Client: An aspartate on a helix of YmcA, a Bacillaceae cell fate regulator, meets three side chains of my nanobody.

Target: MAYSKEEILNKVEEITNRLDQLEEVERYKALEARLNENQKVKDLIEEIKKLQKQAVNLQAYGKVNAVKEIDQKIDAIQAEIDAIPIVDEFKSTQVVVNDLLQTLMSNIDVKVNEKFRAIE

Starting nanobody: ELQLVESGGGLVQAGGSLTVSCAASGRFFIAYYLGWSRQAPGKERELVAGIKNSGRAYYADSVKGRFTISRDNAKNTLYLQMNSLKPEDTAMYYCAAGWPSSGGYRDLESYAYWGQGTQVTVSG

Consultant: That is target Asp71, facing binder Lys52, Ser54 and Arg56, with each chain numbered sequentially. All structures and binding outcomes here are computed predictions, not measurements.

Client: Binder Ala31, in CDR1, grazes target Ile45 and Gln78. How does A31Y change affinity?

Consultant: It probably leaves it about unchanged. The variant has no reliable pose to explain why, and the starting design remains the current lead.

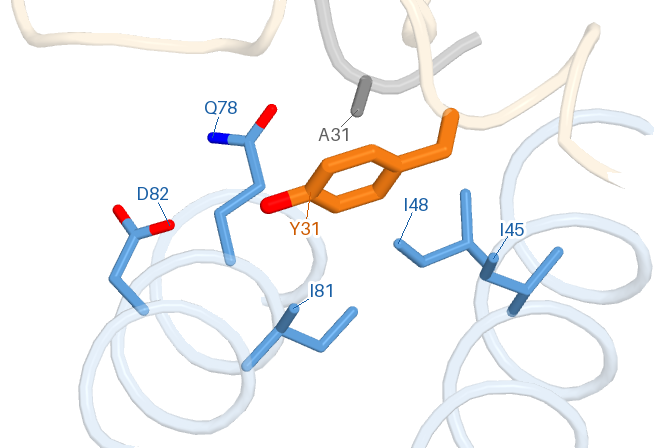
A31Y near target Ile45 and Gln78, with the old side chain gray, the new one orange and target residues blue. In every panel, a dashed line is a polar contact in that particular model; the text counts only contacts that most of the models share.

Client: In CDR2, Ser54 touches and hydrogen-bonds to target Asp71. What does S54K do to complex formation?

Consultant: Complex formation is predicted to be disfavoured. The pose is uncertain, but lysine may be too long here, despite its complementary charge.

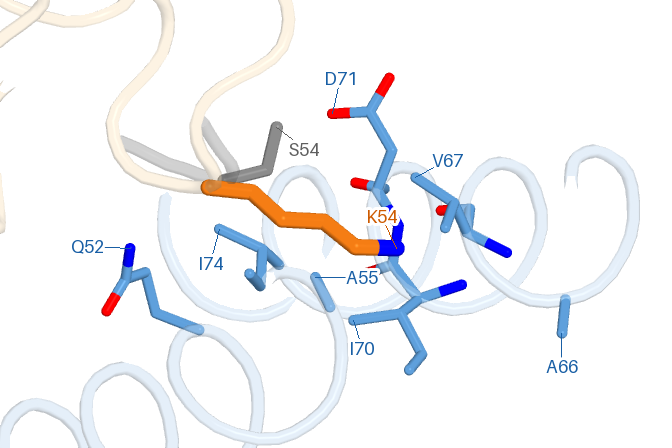
S54K laid onto the earlier pose, near target Asp71 and Ile74.

Client: CDR1's Ile30 rests against target Lys49 and Gln52. Following I30L, how does the binder compare with the current lead?

Consultant: It is predicted to bind worse, with no dependable pose. Leucine is similarly hydrophobic, so its different branching may be the problem.

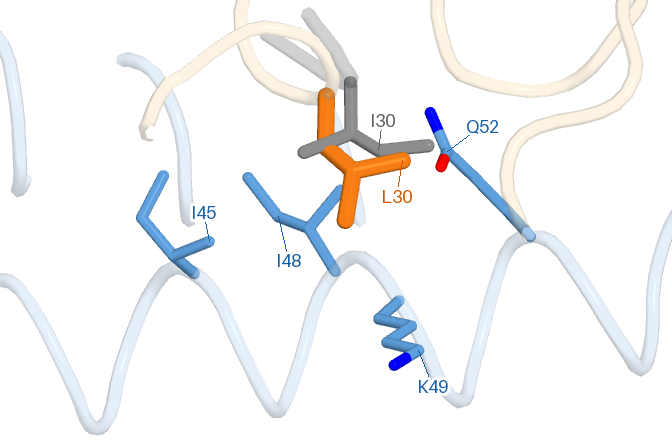
I30L beside target Lys49 and Gln52.

Client: Pro100, in CDR3, lies against target Gln78. Tell me plainly whether P100K helps or harms binding.

Consultant: It helps in the predictions, and this variant becomes the current lead. The pose shifts, and Lys100 makes a backbone hydrogen bond with target Lys91. Binder Phe28 gains contact with target Val41, and binder Tyr113 bonds to target Tyr28. Freeing the backbone from proline's ring may matter more than adding charge.

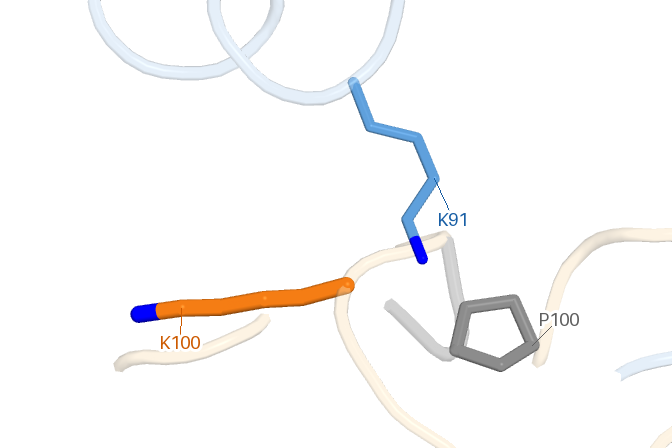
P100K near target Lys91, with the old binder laid onto the new pose.

Client: Given that backbone bond to target Lys91, how does the K100L substitution alter the interaction?

Consultant: The predicted interaction is diminished, so Lys100 stays. No clear pose emerges. Leucine could offer the same backbone, which suggests that lysine's polar side chain also counts.

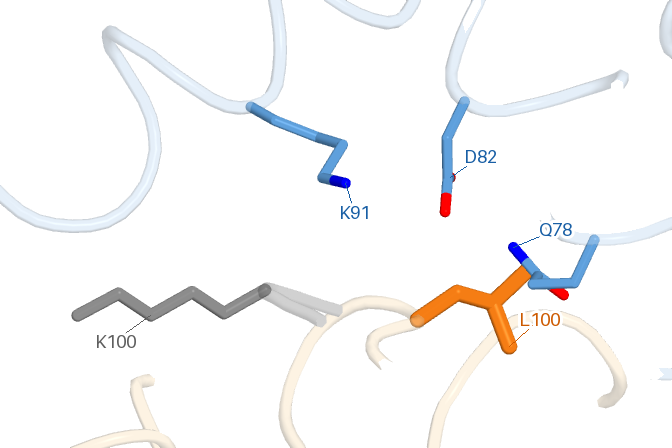
K100L laid onto the earlier pose, near target Asp82 and Lys91.

Client: Binder Ser54 now touches target Ile74 as well as Asp71. Does S54F make this a weaker binder?

Consultant: Yes, far weaker by prediction. The variant cannot be placed reliably, but phenylalanine lacks the hydroxyl that bonds to Asp71 and probably crowds the helix.

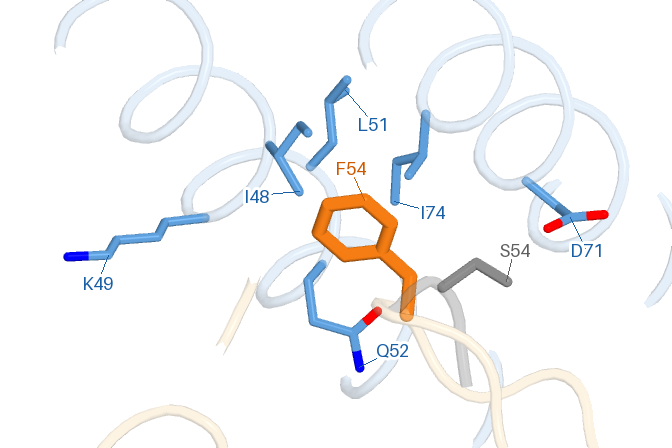
S54F laid onto the earlier pose, near target Asp71 and Ile74.

Client: Next door in CDR2, Asn53 hydrogen-bonds to target Gln78. How does N53M change affinity?

Consultant: Probably very little, so Asn53 stays. In a shifted pose, methionine meets target Ile48 and makes a backbone hydrogen bond with Gln52. Binder Tyr32 gains bonds to target Gln78 and Asp82, while binder Glu1, Arg27 and Ile30 lose contacts. The gains and losses may cancel.

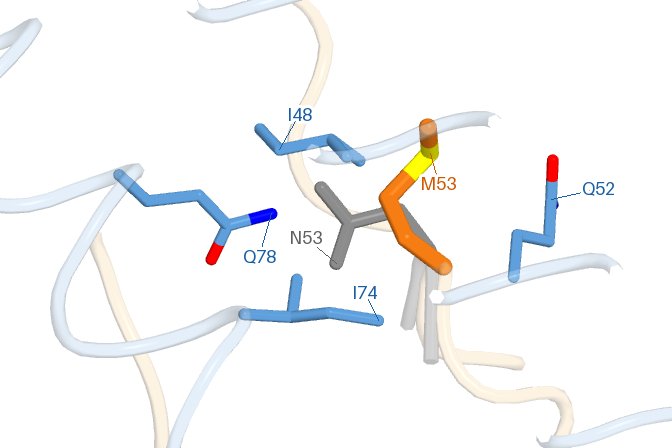
N53M among target Ile48, Gln52 and Gln78.

Client: In CDR3, Trp99 contacts target Leu35, Val87, Phe90 and Lys91 and hydrogen-bonds to Asp82, while binder Leu108 has no steady target partner. Predict the effect of W99F with L108E on complex formation.

Consultant: It is expected to be disfavoured, and the pose is unresolved. Phenylalanine lacks the ring nitrogen that can bond to Asp82, a plausible cost, but the two substitutions cannot be judged separately.

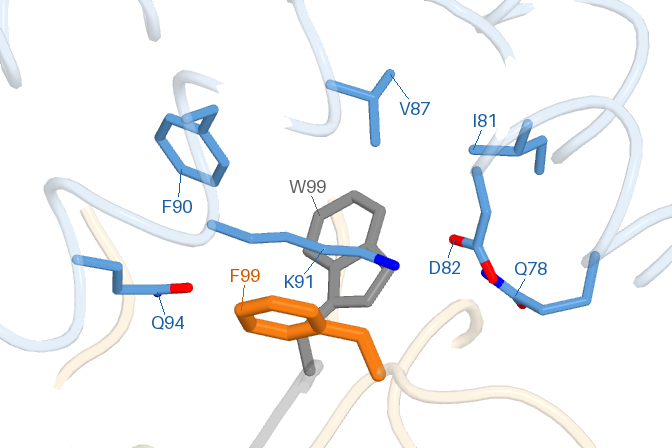
W99F near target Asp82, Val87, Phe90 and Lys91.

Client: Binder Ile30 now sits against target Ile45, Ile48 and Lys49. With I30L in this background, how does binding compare with the current lead?

Consultant: Predicted binding is again worse. The pose shifts, taking leucine to target Phe90. Binder Phe29, Tyr32 and Trp99 gain contacts, but Arg27 and Phe28 lose their packing around target Leu35 and Asn36. Isoleucine's shape may keep CDR1 seated.

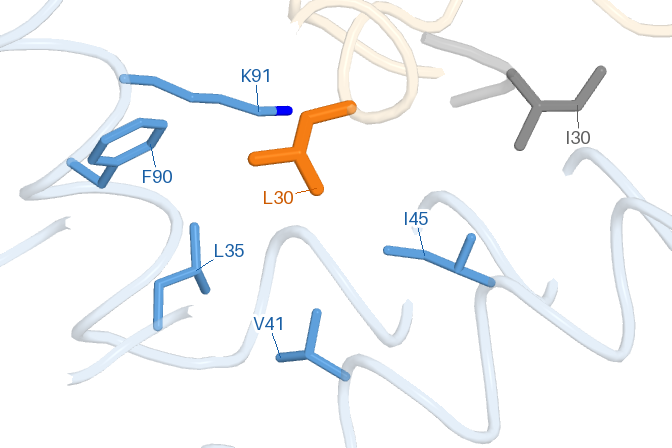
I30L near target Ile45 and Phe90, with the old binder laid onto the new pose.

Client: CDR3's Ala112 makes a backbone hydrogen bond with target Asn98. Does A112D help or harm?

Consultant: It is predicted to help, and joins P100K in the current lead. Aspartate keeps that bond and reaches target Val95. Binder Glu1 and Tyr32 gain hydrogen bonds to target Tyr28 and Gln94 respectively, while binder Trp99 and Tyr113 let go of target Leu35 and Tyr28. No salt bridge appears, so the benefit may come from a closer fit.

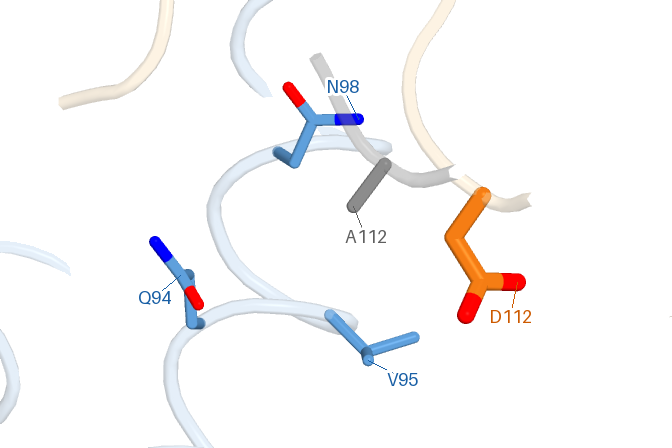
A112D beside target Val95 and Asn98.

Client: Binder Tyr32 and Tyr113 both hydrogen-bond to target Gln94, and Tyr113 leans on target Gln94 and Asn98. How do Y32W and Y113N together alter the interaction?

Consultant: The modelled interaction is diminished. Tryptophan touches Gln94 without bonding, and the short asparagine hardly reaches Gln94 or Asn98. Losing the tyrosines' hydrogen bonds probably hurts, though neither substitution can be blamed alone.

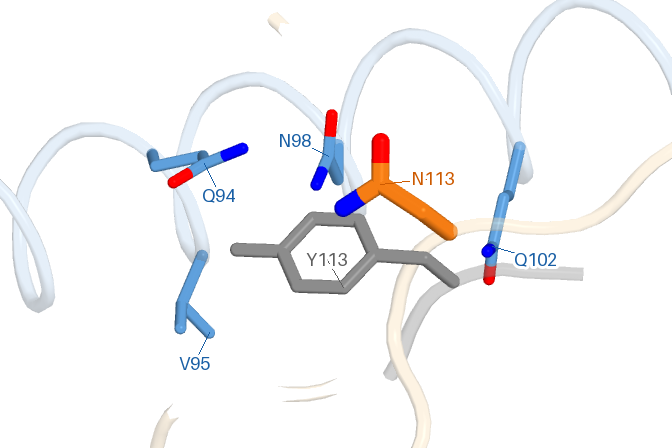
Y113N near target Gln94 and Asn98.

Client: Binder Ser54 still bonds to target Asp71 and touches Ile74. Does S54N weaken binding?

Consultant: Yes, predicted binding is far weaker, with no trustworthy pose. Asparagine can donate hydrogen bonds too, so serine's small size and geometry seem to matter beyond polarity.

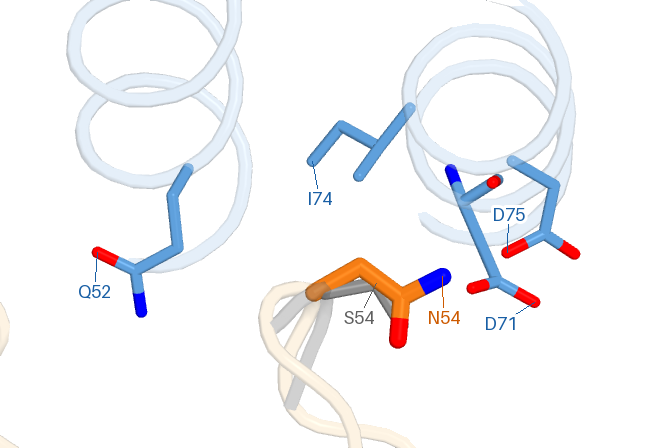
S54N laid onto the earlier pose, near target Asp71 and Ile74.

Client: How does I30V change affinity, given isoleucine's contacts with target Ile45, Ile48 and Lys49?

Consultant: It probably stays about the same, and the current lead keeps Ile30. Valine preserves those contacts. Like isoleucine, and unlike leucine, it branches at the beta carbon, which may be what suits this surface.

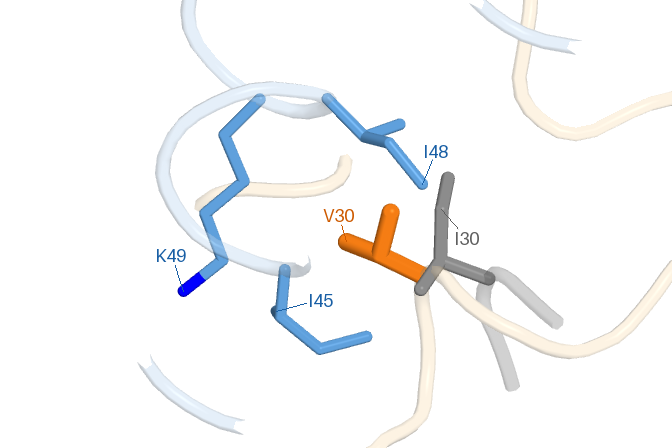
I30V against target Ile45, Ile48 and Lys49.

Client: Binder Trp99 covers target Val87, Phe90 and Lys91, bonds to Asp82 and has a backbone bond with Lys91. What does W99M do to complex formation?

Consultant: It is predicted to be strongly disfavoured. Methionine retains only the Lys91 contacts. Binder Leu2 gains a backbone bond with target Tyr28, while binder Ser54 loses target Ile74. A flexible chain apparently cannot replace tryptophan's broad, hydrogen-bonding ring.

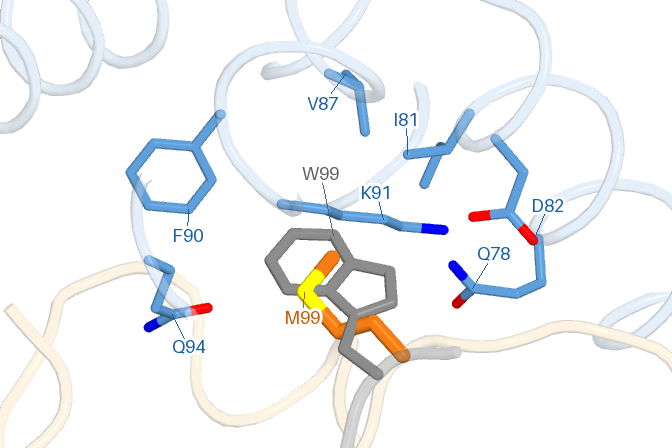
W99M near target Asp82, Val87, Phe90 and Lys91.

Client: Binder Asn53 bonds to target Gln78, and binder Asp112 contacts target Val95 and Asn98. Following N53Q with D112E, how does the variant compare with the current lead?

Consultant: It is expected to bind far worse. Each side chain grows by one carbon and may overshoot its partners, but with paired substitutions and no reliable pose, the cause is unclear.

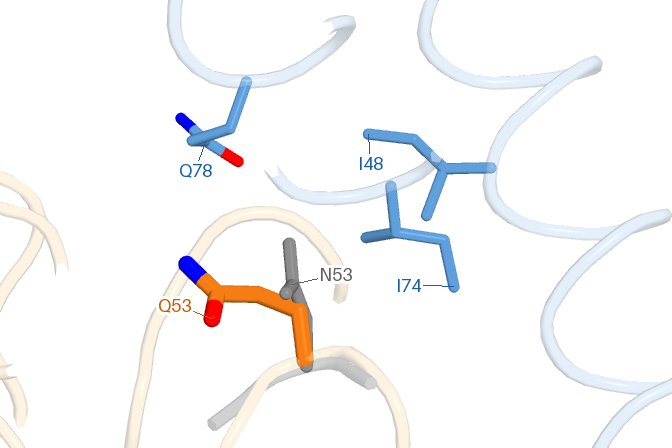
N53Q near target Ile48, Ile74 and Gln78.

Client: Binder Ala31 only brushes target Gln78, and CDR2's Arg56 forms a salt bridge with target Asp71. Do A31L and R56L together help or harm?

Consultant: They help predicted binding, and both enter the current lead. Leu31 nestles against target Ile45 and Ile81 and makes a backbone bond with Gln78. Leu56 trades the salt bridge for simple contact with Asp71. Binder Phe28 and Lys52 gain packing on target Phe90 and Asp71 respectively, while binder Ile30 and Ser54 lose target Ile45 and Ile74. Covering the hydrophobic patch with Leu31 could explain the gain, but neither substitution is isolated.

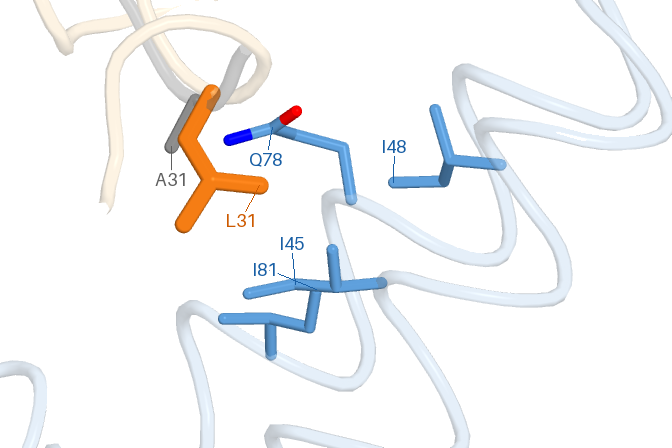
A31L among target Ile45, Gln78 and Ile81.

Client: Which variant ranks best overall?

Consultant: The one carrying A31L, R56L, P100K and A112D. Its predicted binding is far better than the starting design's, with moderate confidence in the modelled interface.

Its sequence: ELQLVESGGGLVQAGGSLTVSCAASGRFFILYYLGWSRQAPGKERELVAGIKNSGLAYYADSVKGRFTISRDNAKNTLYLQMNSLKPEDTAMYYCAAGWKSSGGYRDLESYDYWGQGTQVTVSG

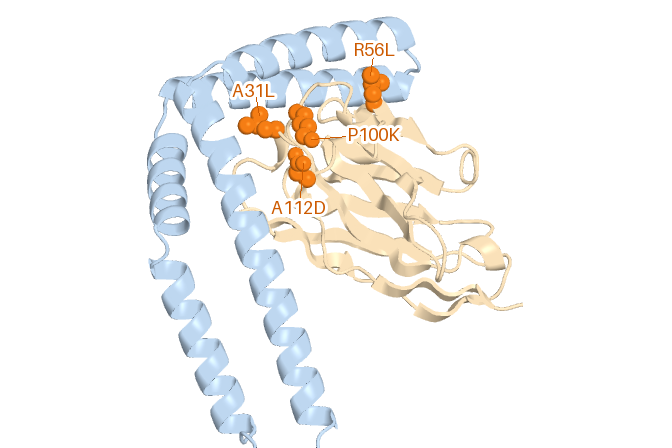
The final complex, with the target pale blue, the binder pale orange and side chains that differ from the start as orange spheres.

Client: So what does this target want from a binder?

Consultant: The predictions favour hydrophobic CDR1 side chains against the target's helices: Phe28, a beta-branched isoleucine or valine at 30, and Leu31, which is supported only alongside Leu56. In CDR2, they favour Lys52 pairing with target Asp71 and Asp75, and a small serine at 54. In CDR3, they favour Trp99 spanning target Asp82, Val87, Phe90 and Lys91, with lysine at 100 and aspartate at 112. Binder tyrosines at 32 and 113 suit the surface around target Gln94.

They argue against larger residues at binder position 54, leucine at 30, proline or leucine at 100, and giving up tryptophan at 99. Replacing both tyrosines, or lengthening residues 53 and 112 together, is also predicted to cost binding.